# Designing a nanobody against a Lar family protein

The target is a Lar family restriction alleviation protein from Maricaulaceae.

Target sequence: MTIEEFKYMLPCPICGGQFQCGPHRYEGHTLDVYRVHVCGGCELGNHDGWGREHEAKLIALCERNGESIPERLPNGLLPFNPPRRRG

Starting nanobody, numbered sequentially along the chain: DVQLVESGGGLVQPGGSLRLSCAASGDVLRILYTGWYRQAPGKQRELVATIDNGGGTEYADSVKGRFTISRDNAKNTVYLQMNSLRPEDTAVYYCNADKLLLTAELEEYWGQGTLVTVSS

Modelled complex:
Amino acid sequence: MTIEEFKYMLPCPICGGQFQCGPHRYEGHTLDVYRVHVCGGCELGNHDGWGREHEAKLIALCERNGESIPERLPNGLLPFNPPRRRG
Amino acid sequence: DVQLVESGGGLVQPGGSLRLSCAASGDVLRILYTGWYRQAPGKQRELVATIDNGGGTEYADSVKGRFTISRDNAKNTVYLQMNSLRPEDTAVYYCNADKLLLTAELEEYWGQGTLVTVSS
């Protein structure tokens, strides 16, 4: 067995759940403006907007990254994976 | 930790072709996305093309059908094949990569840039 056969298991920064991110399988989703990678459960549960219990973490990530807080969706929730402004 | 070095820029006539290379070195594990950006004088940097670790690609509308991004995993190198070049493609081209840290945060890396000039 080589190092390439190991699974890199990471804790989701939002929910704490474990997900595999490398070397042979990349689960989850990269979030552009929030600059973190989250598990598939977070997408399943929050793709129409982040649940309000997560808002403080997401706002803190935007502030840490020097990004503006994204415009809220019509339902009042922060968007799941808004793009960074690029120009 | 990761170094990105672009090469392949130069002067070319309209209609010509160039191939840019972005060689990655250092701790290259968990690079999830690599992309090419360009910046013309007086303009904001704009996305040109990206390739993810599964081989999925995305292109700016202005380059679709003319530019192709590809990767050679054995060499840790990403390429941008630029065909049918136009004067408006003149810019400094930058390689960019997102690496996933063990904290599940992304760390962004940039190369120094390579100049492409398409003379009209």

All structures and binding effects described here are computed by a model, not measured.

## 1. Asn53Ile/Thr103Ser/Ala104Ser/Glu105Leu

This mutant is predicted to bind about as well as the starting design, which remains the running best. In the binder's CDR2, Ile53 lies against target Tyr26, as asparagine does. In CDR3, Ser103 gives up a faint contact with target Pro13, while Ser104 keeps alanine's contacts and adds a hydrogen bond to the backbone of target Pro11. Leu105 replaces a salt bridge to target Arg64 with packing. Gains and losses may cancel, or each may be small.

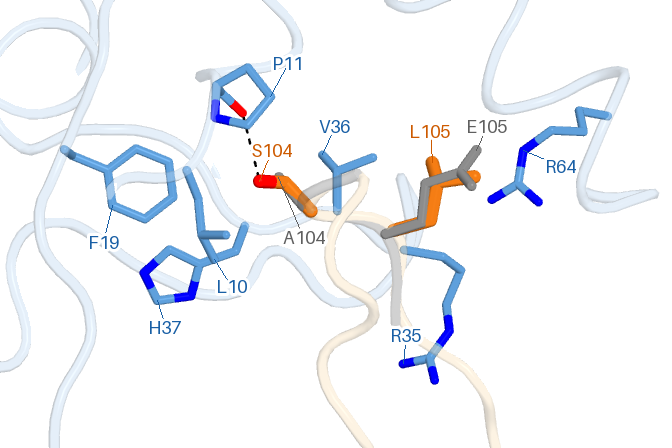
Ala104Ser and Glu105Leu near target Pro11, His37 and Arg64, with old side chains in gray, new ones in orange and target residues in blue. The close-ups each come from a single predicted structure, whose polar contacts are dashed; the discussion ignores those that don't recur across predictions.

## 2. Thr103Ser

On its own, Thr103Ser leaves predicted affinity essentially unchanged and is not kept. Threonine only grazes target Pro13, and serine has no persistent contact, so the missing methyl group probably contributes little.

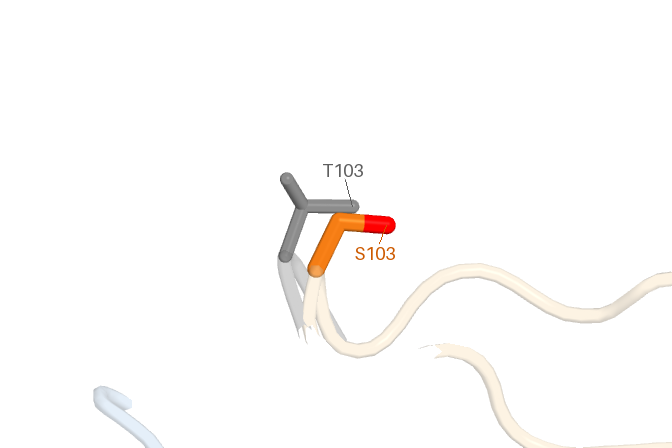
Thr103Ser, with no target residue near enough to draw.

## 3. Leu106Phe

The Leu106Phe mutant is predicted to bind much more weakly. The binder's Leu106, in CDR3, rests on target strand residues Thr30, Arg35 and Val36 and forms a backbone hydrogen bond with Arg35. With phenylalanine, the model finds no reliable binding arrangement. The site may need leucine's particular size and shape to let the backbones meet.

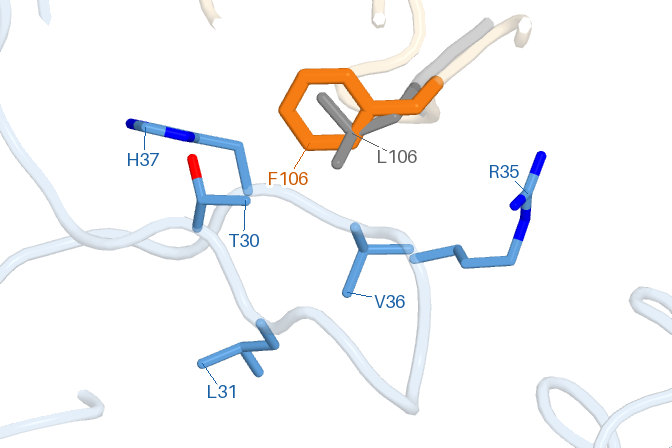
Leu106Phe beside target Thr30, Arg35 and Val36.

## 4. Asn53Met/Leu100Val/Leu102Trp/Leu106Tyr

Together, these substitutions are predicted to destabilize the complex severely. They alter the binder's contact with target Tyr26 and three CDR3 leucines: Leu100 against target Leu10, Cys21 and His37, Leu102 against target Leu10, and Leu106. The mutant's placement is uncertain. Another aromatic ring at 106 is a plausible cause, but it is not isolated here.

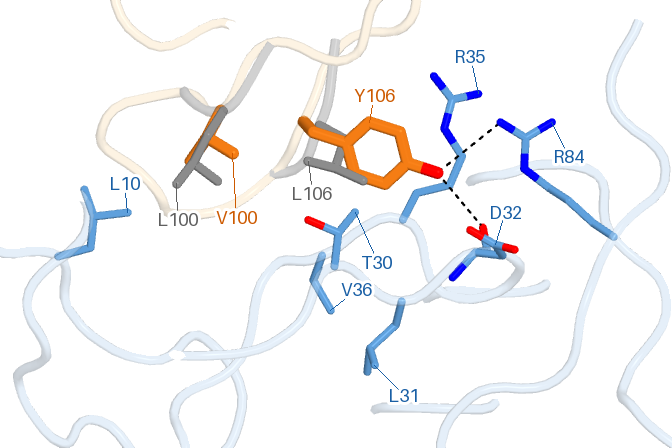
Leu106Tyr and Leu100Val with target Leu10, Thr30, Arg35 and Val36.

## 5. Asp98Gln

Asp98Gln is expected to reduce affinity. The binder's Asp98, in CDR3, forms a salt bridge with target Arg35. Glutamine is longer and uncharged, so it cannot supply that ion pair, and the mutant has no dependable modelled position on the target.

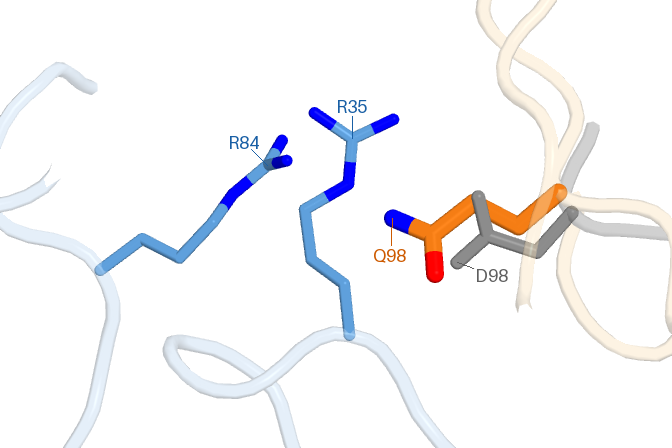
Asp98Gln near target Arg35 and Arg84.

## 6. Asn53Ala

The predicted effect of Asn53Ala is neutral, and the starting design stays the running best. Alanine still reaches target Tyr26, suggesting that this contact does not need asparagine's amide.

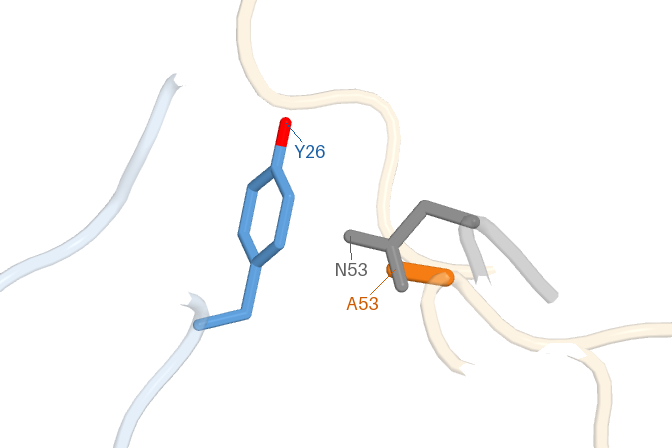
Asn53Ala beside target Tyr26.

## 7. Asp98Glu

With Asp98Glu, the nanobody is predicted to bind worse. The negative charge survives, yet the model again cannot place the binder with confidence. Both replacements at 98 are longer than aspartate, so pairing with target Arg35 probably depends on reach, and charge alone is not enough.

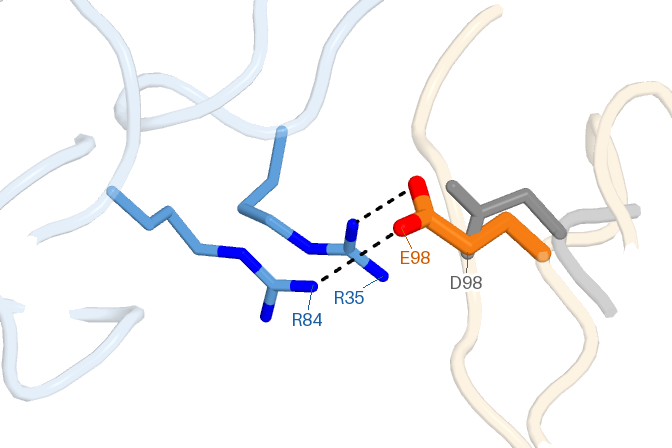
Asp98Glu near target Arg35 and Arg84.

## 8. Asn53Ala/Gly54Thr

This pair is predicted to bind more tightly and becomes the running best. Ala53 stays against target Tyr26, and Thr54 now joins it, where glycine has no lasting contact. In CDR1, the binder's Leu32 also gains a contact with target Cys21. Because Asn53Ala alone is neutral, the gain points to Gly54Thr, at least alongside Ala53. Threonine probably helps by offering the aromatic ring more surface.

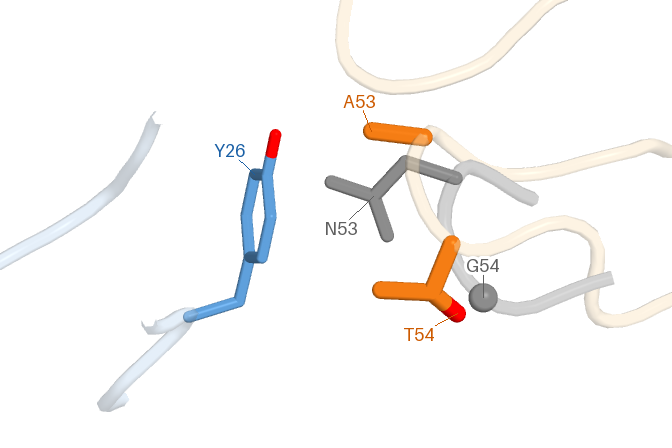
Asn53Ala and Gly54Thr beside target Tyr26.

## 9. Ala104Gln

The predicted effect of Ala104Gln is negative, so it is not kept. Glutamine reaches target Leu10 and hydrogen-bonds to the backbone of target Pro11, but alanine's packing on target Pro13 and backbone hydrogen bond with target His37 disappear. Also lost are the contacts of binder Arg30 with target Tyr8, binder Leu100 with target Leu10, and binder Glu105 with target Arg64. The longer side chain seems to shift the loop in this setting.

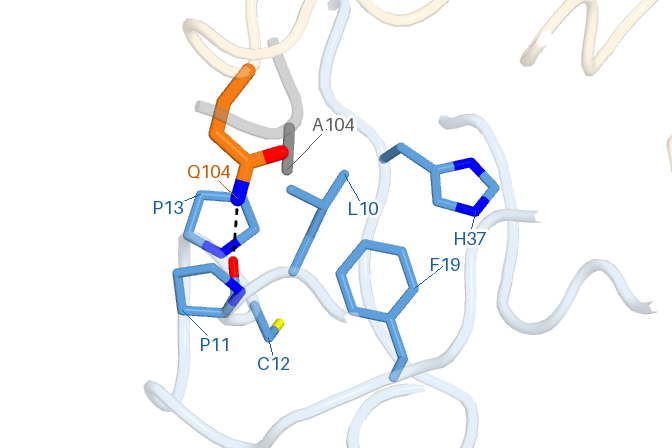
Ala104Gln among target Leu10, Pro11, Pro13 and His37.

## 10. Leu29Val/Tyr33Phe/Ala104Gln/Glu105Leu

This combination is expected to enhance affinity, and all four substitutions join the running best. In CDR1, Val29 settles against target Tyr8, which leucine only brushes, while Phe33 gives up tyrosine's contact with target Thr30. Gln104 now packs against target Leu10, Pro13 and His37 while preserving the backbone hydrogen bond with His37. Leu105 lies along target Arg64 in place of the salt bridge.

Elsewhere, the binder's framework Tyr37 gains a hydrogen bond to target Arg86, while binder Thr54 loosens from target Tyr26 and binder Leu100 from target Cys21. No single substitution can take the credit, but the fit of Gln104 appears to depend on the residues around it.

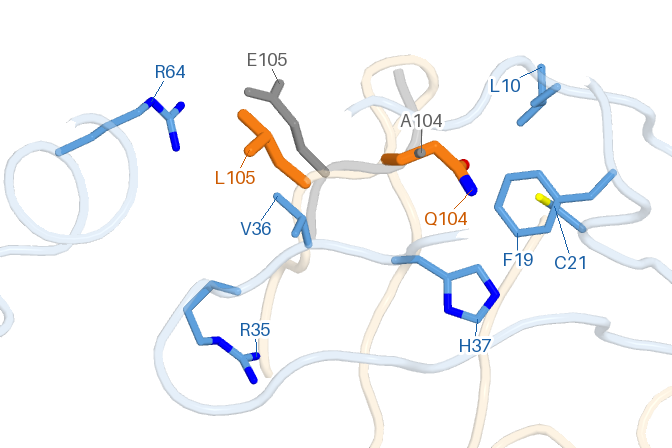
Ala104Gln and Glu105Leu near target Leu10, His37 and Arg64.

## 11. Leu106Arg

Leu106Arg is predicted to destabilize the complex greatly, and no trustworthy arrangement emerges. It puts a long, positive side chain where leucine packs against target Thr30, Val36 and the likewise positive Arg35. Repulsion may contribute, but the result with uncharged phenylalanine suggests a broader need for leucine's shape.

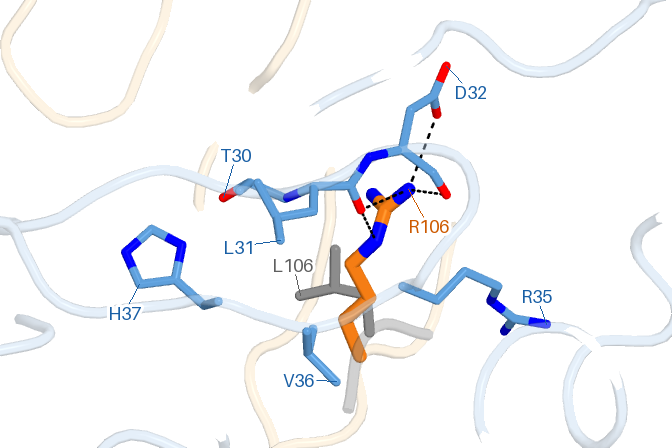
Leu106Arg beside target Thr30, Arg35 and Val36.

## 12. Ala53Ser

The Ala53Ser mutant is predicted to bind more weakly. In the running best, Ala53 only skims target Tyr26, Gly28 and His37, and serine does the same while also brushing target Glu27. Binder Leu100 regains target Cys21, but binder Arg30 loses target Tyr8. That loss may matter, though the local contacts offer no clear explanation.

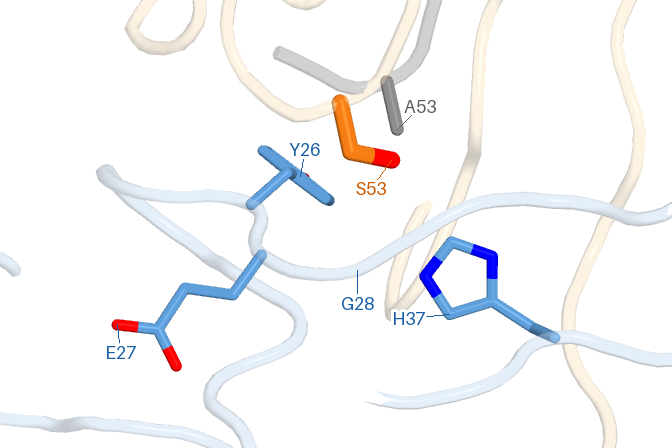
Ala53Ser near target Tyr26, Glu27, Gly28 and His37.

## 13. Ala53Gly/Leu100Gly/Thr103Val/Leu105Tyr

This mutant is predicted to bind far worse, and its position on the target is unresolved. Gly100 removes the side chain that packs against target Tyr26 and His37, and Tyr105 puts a ring where leucine meets target Arg64. Binder positions 53 and 103 make only light contacts beforehand. Losing Leu100 is a plausible cause, though the substitutions cannot be separated.

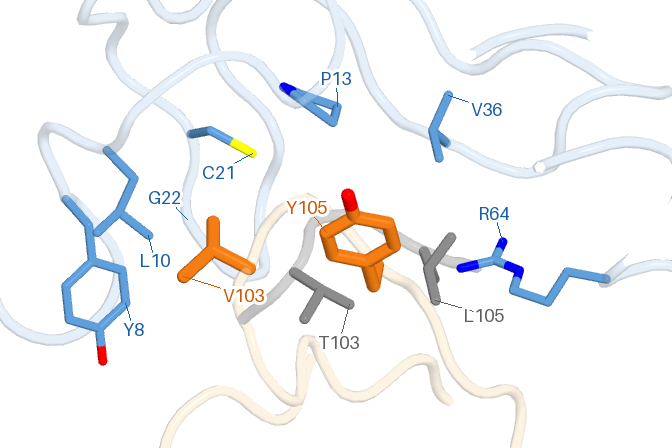
Leu105Tyr and Thr103Val with target Leu10, Pro13, Val36 and Arg64.

## 14. Glu108Gln

Glu108Gln is expected to reduce affinity sharply. In the running best, this CDR3 glutamate forms salt bridges with target Arg84 and Arg86. Glutamine has nearly the same shape but no charge, and the model no longer settles on a binding mode. The charge itself therefore seems to be what matters.

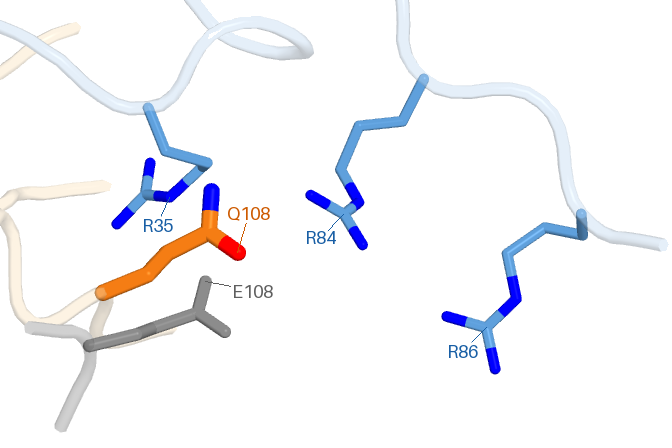
Glu108Gln near target Arg35, Arg84 and Arg86.

## 15. Arg30Tyr

For Arg30Tyr, the predicted effect is strongly negative. The binder's Arg30, in CDR1, packs against target Tyr8 and Cys21, a reminder that arginine offers a long contact surface as well as a charge. The tyrosine mutant cannot be reliably placed, perhaps because a rigid ring cannot follow the same path.

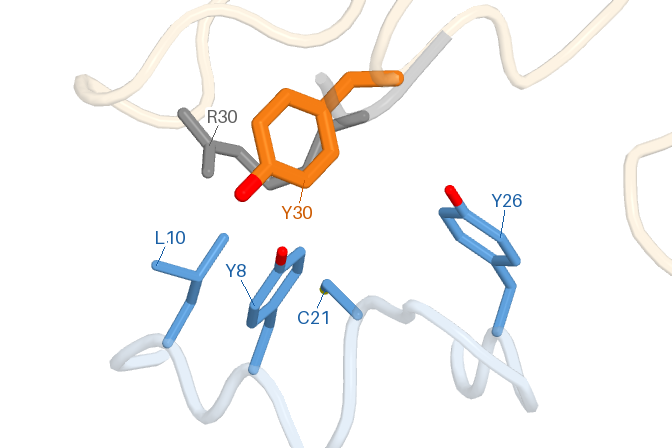
Arg30Tyr among target Tyr8, Leu10, Cys21 and Tyr26.

## 16. Ala53Asn/Thr54Asp/Gln104Gly/Leu105Ile

These substitutions together are predicted to bind worse than the running best. Asn53 packs against target Tyr26, and binder Leu100 recovers target Cys21, but Asp54, Gly104 and Ile105 make no stable contacts. Gone are Gln104's packing and backbone hydrogen bond, Leu105's contact with target Arg64, and binder Arg30's contact with target Tyr8. The CDR3 losses offer a likely explanation, though none is tested alone.

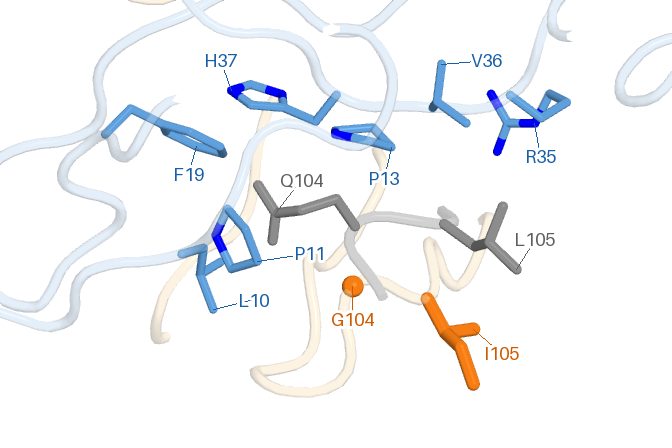
Gln104Gly and Leu105Ile near target Leu10, Pro13, Val36 and His37.

## 17. Thr103Leu

Thr103Leu is predicted to stabilize the complex and is carried forward. Like threonine, leucine only grazes target Pro13, so direct contact does not explain the gain. Binder Leu100 returns to target Cys21, hinting at an indirect effect on CDR3, although that contact also appears in mutants predicted to bind more weakly.

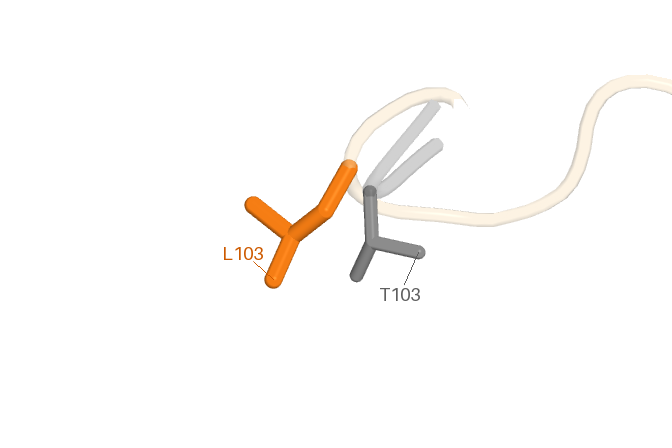
Thr103Leu, with no target residue within drawing range.

## What the predictions favor

The best design carries Leu29Val/Tyr33Phe/Asn53Ala/Gly54Thr/Thr103Leu/Ala104Gln/Glu105Leu. It is predicted to bind much more tightly than the starting nanobody, with a confidently modelled interface.

Final sequence: DVQLVESGGGLVQPGGSLRLSCAASGDVVRILFTGWYRQAPGKQRELVATIDATGGTEYADSVKGRFTISRDNAKNTVYLQMNSLRPEDTAVYYCNADKLLLLQLLEEYWGQGTLVTVSS

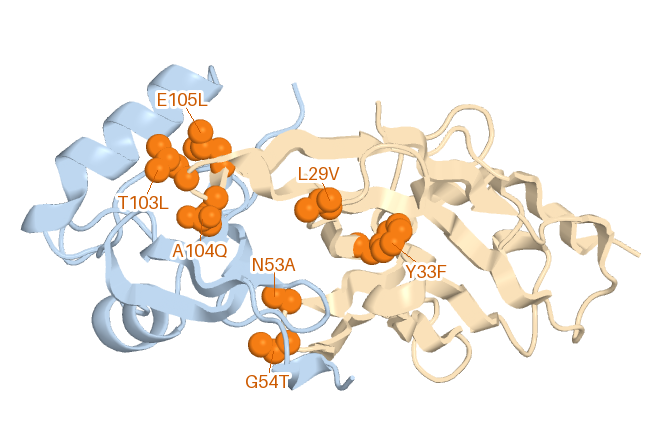
The final complex, with the target in pale blue, the binder in pale orange and side chains that differ from the start as orange spheres.

The predictions favor a CDR3 that pairs with a target strand, through backbone hydrogen bonds from binder Gln104 to target His37 and binder Leu106 to target Arg35. Leucine is the preferred side chain at 106. Two binder acids meet target arginines: the short Asp98 at Arg35 and Glu108 at Arg84. Target Arg64, by contrast, accepts packing from Leu105.

Around this core, the binder's Leu100 covers target Cys21, Tyr26 and His37. Its Gln104 contacts target Leu10, Pro13 and Phe19 and hydrogen-bonds to the Pro11 backbone, though glutamine is favored only with accompanying substitutions. Leucine at 103 helps for unclear reasons. In CDR1, Val29 and the flexible Arg30 pack against target Tyr8, and Leu32 against target Tyr26, while framework Asn73 and Ala74 meet target His24. A small Ala53 with Thr54 is favored in CDR2, although their packing does not persist in the final model.

The predictions argue against aromatic or positive side chains at binder position 106, a longer residue at 98, loss of charge at 108, tyrosine at 30 and serine at 53. Shrinking Leu100 or putting glycine at 104 also looks risky, though that evidence comes only from combined substitutions.